Researcher: Let's start with the molecules. The target is a nuclear transport factor 2 family protein from Balneolaceae, possibly one domain of it.
Target sequence: MHRLTYLFLFSILLIQPEFTKAQTQDVKDVQATIEQLFDGMRASDSSMVADAFTKDAIMKRVASNQTGEVIVNTGNLASFLNAIGSPKEEIWDERIGSYDINIDGNLATVWTPFEFYRGDTFSHCGVNSFQLVKKDGDWKIFFIVDTSRQTNCVES
The binder is an 85-residue minibinder.
Starting design: MPEDRPLTSEEVIQALVQLADKKPPRTFPNILWVIFLIDANEDDEDPLAVLTLADLKEFVEKVKGISSPEDVYQEFLELIKRKRQ
How does it sit?

Modeller: Mostly through its first two helices. On helix 1, I13 and V17 rest against the target's A83, with I13 also reaching S79 and N82, and V17 reaching W92. On helix 2, F28 and L32 lie over the target's W92 and F116, P29 meets S123 and H124, and W33 covers R61 and A63. The loop between these helices holds K22, in a salt bridge with the target's E89. After helix 2, I38 and A40 make backbone hydrogen bonds to S79. Farther along, E70 on helix 4 reaches N65, I71 and N73.

Researcher: How firm is any of this?

Modeller: It is all computed, not measured: the structures come from a model, and so do the outcomes, which reflect how well it rates each interface. An edit joins the current lead only if the prediction improves.

Researcher: First, R26E on helix 2 with E70Y on helix 4. Should I expect a boost?

Modeller: No, no real change is expected, so the starting design stays the current lead. R26 only grazes the target's Q150, and E26 loses even that. E70 contacts N65 and I71 and hydrogen-bonds to N73; Y70 keeps only N65. Both sites may sit too near the edge to matter much.

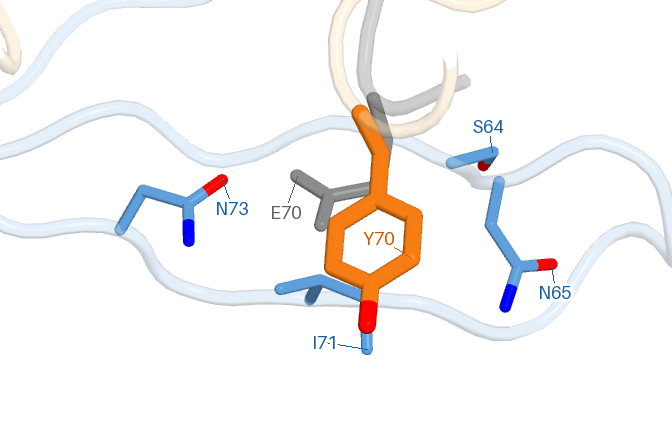
E70Y near the target's N65, I71 and N73, with the old side chain in gray, the new one orange and the target's residues blue. Here and below, any dashes link polar atoms that lie close in one sampled model; a bond that most other predictions lack is treated as absent in the text.

Researcher: Next, D21N in the loop after helix 1, with R26S. Does the pair hurt binding?

Modeller: No, predicted binding is essentially unchanged, and neither edit is kept. D21 hydrogen-bonds to the backbone of the target's E89 but also brings its negative charge close to E89 and E90. N21 turns to W92 instead, while K22 loses its salt bridge with E89 and A40 its contacts with S79. S26 still just grazes Q150. Gains and losses may simply offset.

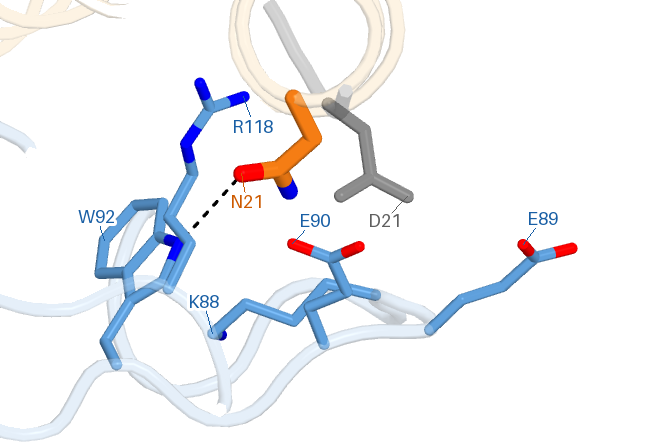
D21N beside the target's K88, E89, E90, W92 and R118.

Researcher: Now P29D on helix 2, alone. Is this design worse than the current lead?

Modeller: No, it is predicted to be better, and D29 joins the current lead. P29 rests against the target's S123 and H124. D29 keeps H124, forms a salt bridge with R61 and hydrogen-bonds to S148, while neighboring P25 picks up S123. Some contacts disappear elsewhere, including L32 with F116. The likely benefit is a negative charge facing a positive one.

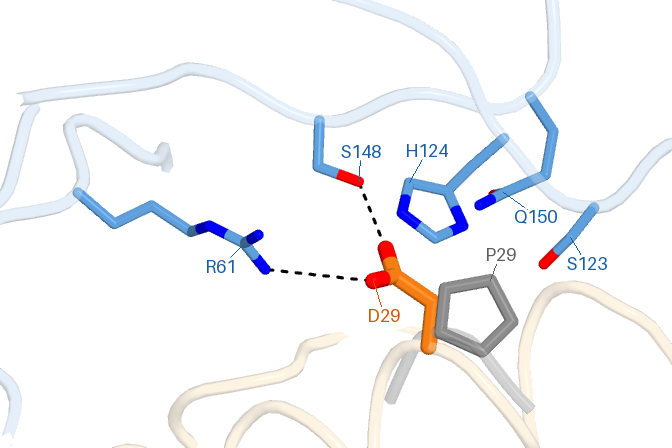
P29D among the target's R61, S123, H124 and S148.

Researcher: True or false: F28L, also on helix 2, would outperform that lead.

Modeller: False; it is predicted to fall far short, so F28 stays. F28 spans the target's W92, F116, R118 and S123, whereas L28 holds only R118. D29 also loses its salt bridge and its hydrogen bond to S148. Leucine is smaller and has no aromatic ring, which probably leaves this patch poorly covered.

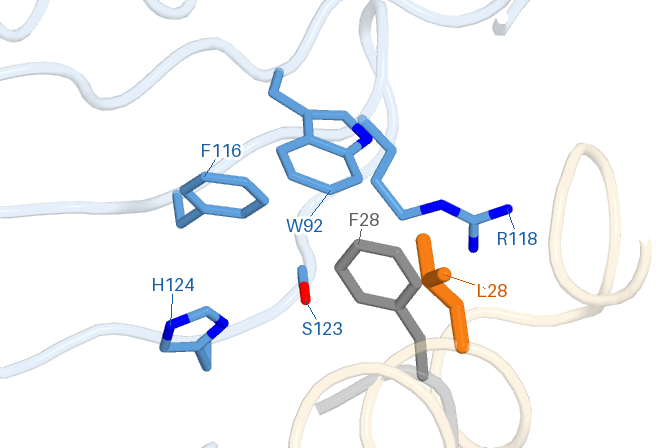
F28L against the target's W92, F116, R118 and S123.

Researcher: What about I35S on helix 2 together with N41L in the following loop? Would they boost binding?

Modeller: No, a decline is expected, and the current lead stands. The contacts don't explain it: residue 35 lightly touches the target's S79 and A83 either way, and residue 41 has no steady contact before or after. Swapping a greasy side chain for a small polar one at 35 may be the cost, but the pair can't be separated.

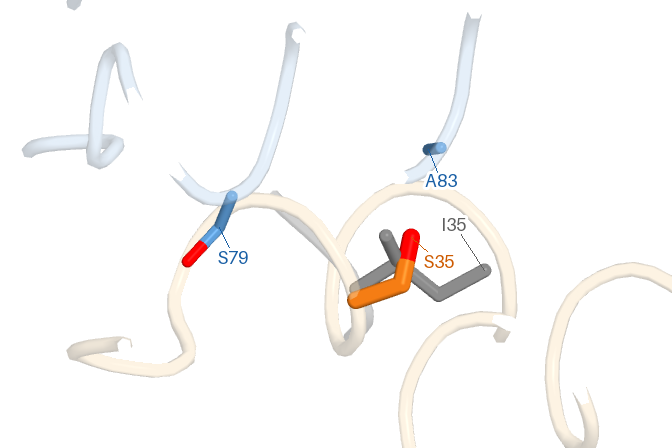
I35S near the target's S79 and A83.

Researcher: K22Q in the first loop and D29Q on helix 2 both remove a charge. Do they hurt the binder?

Modeller: Yes, binding is predicted to weaken, and neither is adopted. K22 gives up its salt bridge with the target's E89, and D29 its salt bridge with R61. Q29 still reaches H124 and S148 and adds Q150. Lost charge pairing is a plausible reason, though which loss matters more is unknown.

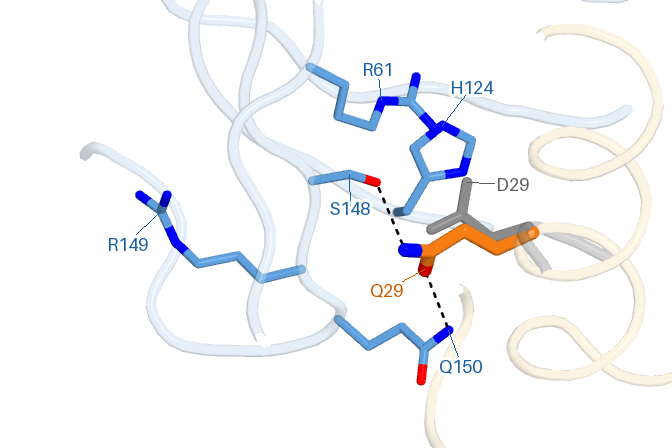
D29Q among the target's R61, H124, S148 and Q150.

Researcher: P25T at the start of helix 2, plus I38Y in the loop after it. Worse than the current lead?

Modeller: No, the two are predicted to be equivalent, so the lead is unchanged. T25 keeps the target's S123 and adds a hydrogen bond to the backbone of F122. At 38, the backbone hydrogen bond to S79 goes, leaving Y38 with glancing contacts. D29 also loses R61 and H124 here, so that salt bridge may not be decisive by itself.

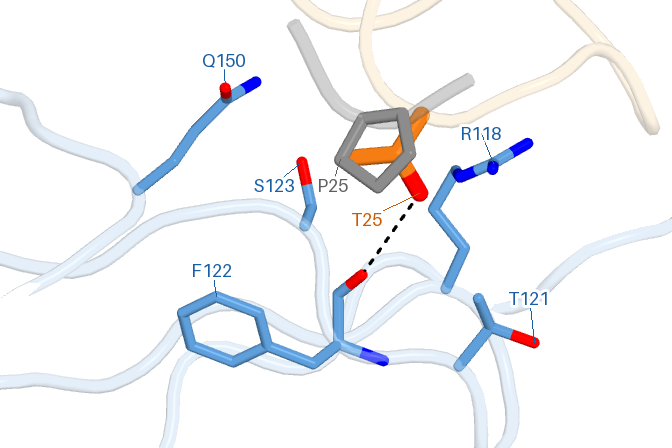
P25T near the target's F122 and S123.

Researcher: True or false: F36L, toward the end of helix 2, would outperform the lead.

Modeller: False; a tie is predicted, and F36 remains. F36 rests on the target's M59 and G75, while L36 shifts to F80. The backbone hydrogen bond to N76 is there in both. Leucine is still hydrophobic, which may be enough here.

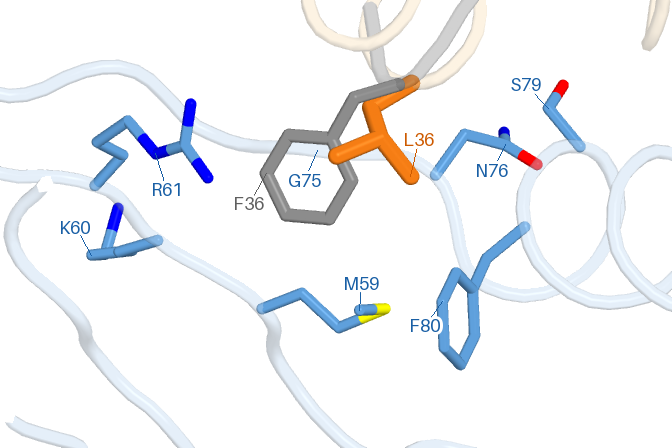
F36L beside the target's M59, G75, N76 and F80.

Researcher: Then F36M at the same position. Should that bring a boost?

Modeller: No, no change is expected, and the phenylalanine stays again. M36 keeps the target's M59, trades G75 for F80 and retains the backbone bond to N76. As with leucine, a hydrophobic side chain without a ring seems to serve.

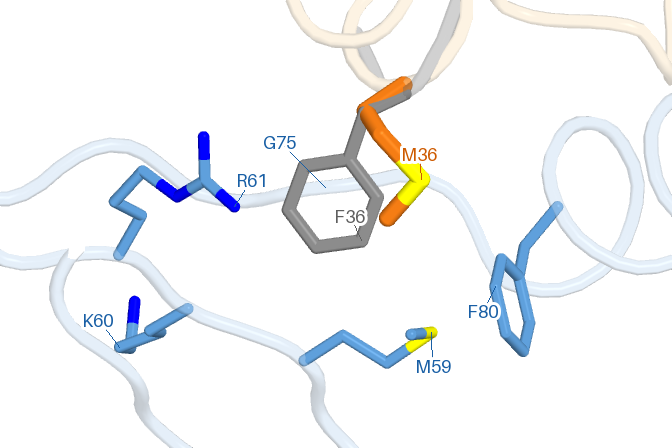
F36M beside the target's M59, G75 and F80.

Researcher: Q18R on helix 1 with D39E in the loop after helix 2. Do they hurt?

Modeller: No, predicted binding holds about level, and the lead carries on without them. Q18 grazes the target's P87, and R18 has no steady contact. E39 brushes N76 and S79 just as D39 does, and it keeps the same charge. E10 loses its contact with N82. With so little contact at either site, a small effect is unsurprising.

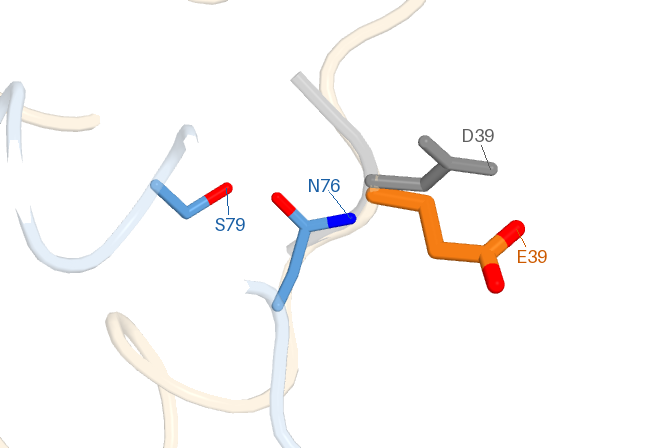
D39E near the target's N76 and S79.

Researcher: K23G in the first loop and R26L on helix 2. Is this design worse?

Modeller: Yes, it is predicted to be worse, so neither goes forward. The contacts don't show why: G23 keeps the backbone hydrogen bond to the target's R118, and L26 rests more fully on Q150 than R26 does. Each edit removes a positive charge, which may count near E89 and E90, but the two can't be told apart.

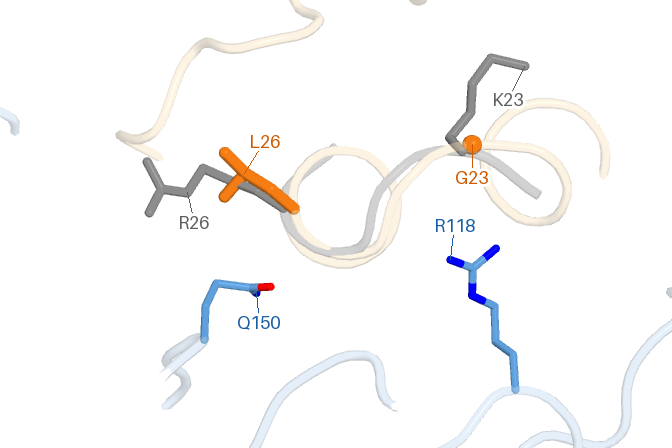
K23G and R26L near the target's R118 and Q150.

Researcher: D21N again, this time alone and on the current lead. True or false: it outperforms.

Modeller: False; the two are expected to tie, and D21 stays. D21 sits close to the target's E89 and E90, like charge facing like. N21 removes that clash but only skims K88, E89 and R118. Q18 gains a hydrogen bond to the backbone of P87. The repulsion is probably mild at this spot.

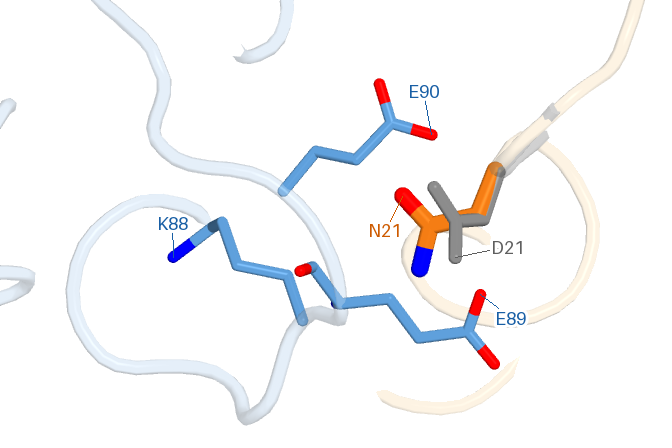
D21N beside the target's K88, E89 and E90.

Researcher: L32M in the middle of helix 2. Would it boost binding?

Modeller: No, no change is likely, so L32 stays. Leucine and methionine both rest on the target's W92, though F28 loses S123 in the variant. The two side chains are similarly greasy, which fits the level result.

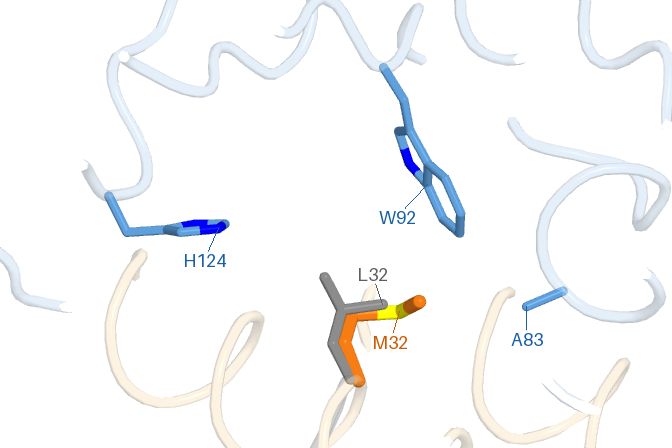
L32M against the target's W92.

Researcher: A40I in the loop after helix 2, with S67P just before helix 4. Does this pair hurt?

Modeller: No, it is predicted to help, and both edits join D29 in the current lead. A40 touches the target's S79 and makes a backbone hydrogen bond to it. I40 loses that bond but covers both A78 and S79. S67 only brushes Q66, and P67 has no steady contact. The larger hydrophobic side chain at 40 may be the source, but proline's share is untested.

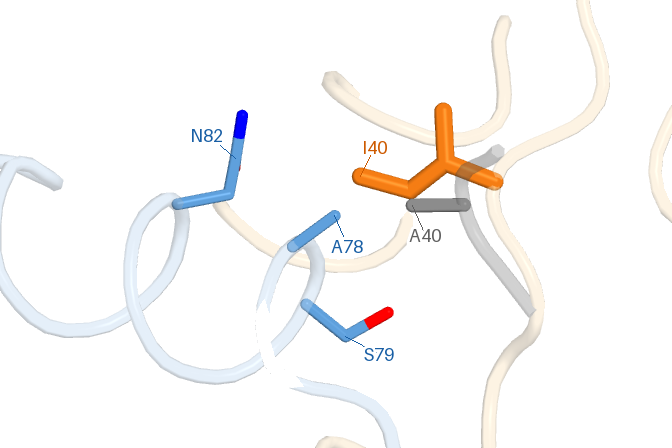
A40I over the target's A78 and S79.

Researcher: I13Q on helix 1 puts a polar side chain beside the target's S79 and N82. Is it worse than the new lead?

Modeller: Yes, much worse by prediction, and I13 stays. Q13 does hydrogen-bond to S79 and N82, but it loses A83, and E10 lets go of N82. The new bonds apparently don't repay the loss of a greasy side chain.

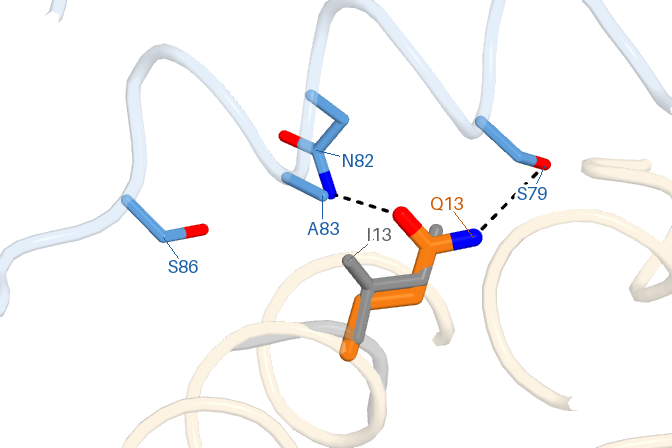
I13Q among the target's S79, N82 and A83.

Researcher: V17L on helix 1 with D39L in the later loop. True or false: this design outperforms.

Modeller: False; it is predicted to do far worse, and both are dropped. V17 touches the target's A83, S86, K88 and W92, and D39 skims N76 and S79. The model can't place the variant reliably, so there are no new contacts to compare. Leucine's extra bulk at 17 or the lost charge at 39 could be at fault.

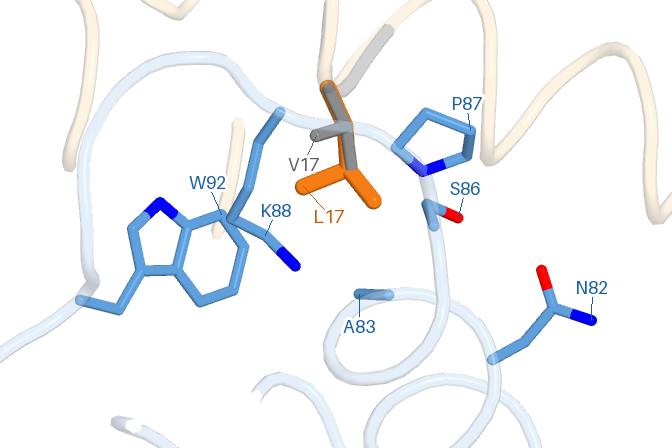
V17L, laid onto the earlier design's pose, near the target's A83, S86, K88 and W92.

Researcher: And R26Q with F36M, both on helix 2. Should I expect a boost?

Modeller: No, no change is expected, and the lead keeps R26 and F36. R26 contacts the target's Q150 and hydrogen-bonds to it; Q26 keeps the contact without the bond. M36 reaches M59 as well as F80 and retains a backbone bond to N76. Again, methionine appears to be an adequate hydrophobic stand-in.

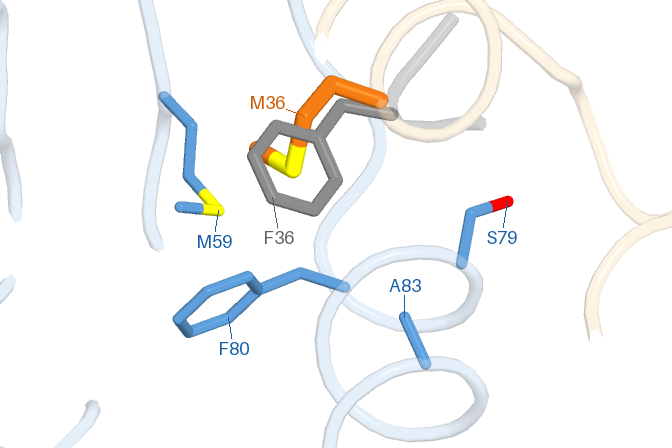
F36M near the target's M59 and F80.

Researcher: Which design comes out on top?

Modeller: The one carrying P29D, A40I and S67P, predicted to bind better than the starting design.
Final design: MPEDRPLTSEEVIQALVQLADKKPPRTFDNILWVIFLIDINEDDEDPLAVLTLADLKEFVEKVKGIPSPEDVYQEFLELIKRKRQ

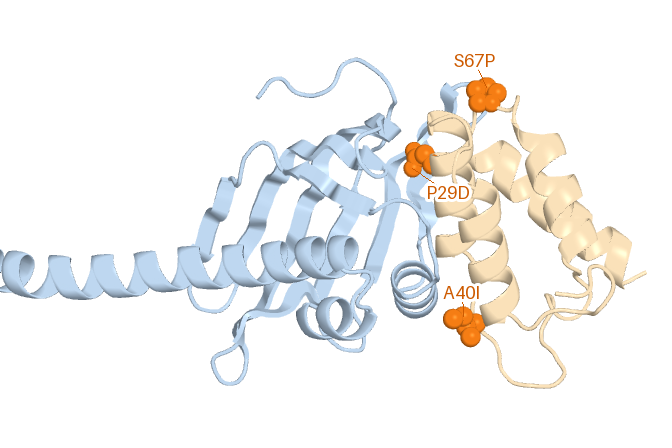
The whole final complex, with the target pale blue, the binder pale orange and the side chains that differ from the start as orange spheres.

Researcher: So what does this target want from a binder?

Modeller: The predictions favor a greasy core with charges placed around it. The clearest demands are at 28, where phenylalanine covers W92, F116, R118 and S123 and leucine falls far short, and at 13, where isoleucine meets S79, N82 and A83 and glutamine fails despite its hydrogen bonds. Positions 32 and 36 also sit on the target but are more forgiving: methionine does as well at both, and leucine at 36.

Researcher: And the charges?

Modeller: Aspartate at 29 is favored over proline, facing R61, though the salt bridge's own value is uncertain. Keeping K22 near E89 and E90 looks prudent, since losing it along with D29 is unfavorable. Position 21 accepts aspartate or asparagine.

Researcher: What should I avoid?

Modeller: Polar replacements at 13, and a smaller side chain without a ring at 28. More tentatively, leave V17, I35 and K23 alone, because the edits there did poorly only in pairs. Isoleucine at 40 looks favorable over A78 and S79, but it was only tried with P67. Edits at the edge, such as those at 18 and 70, are expected to change little.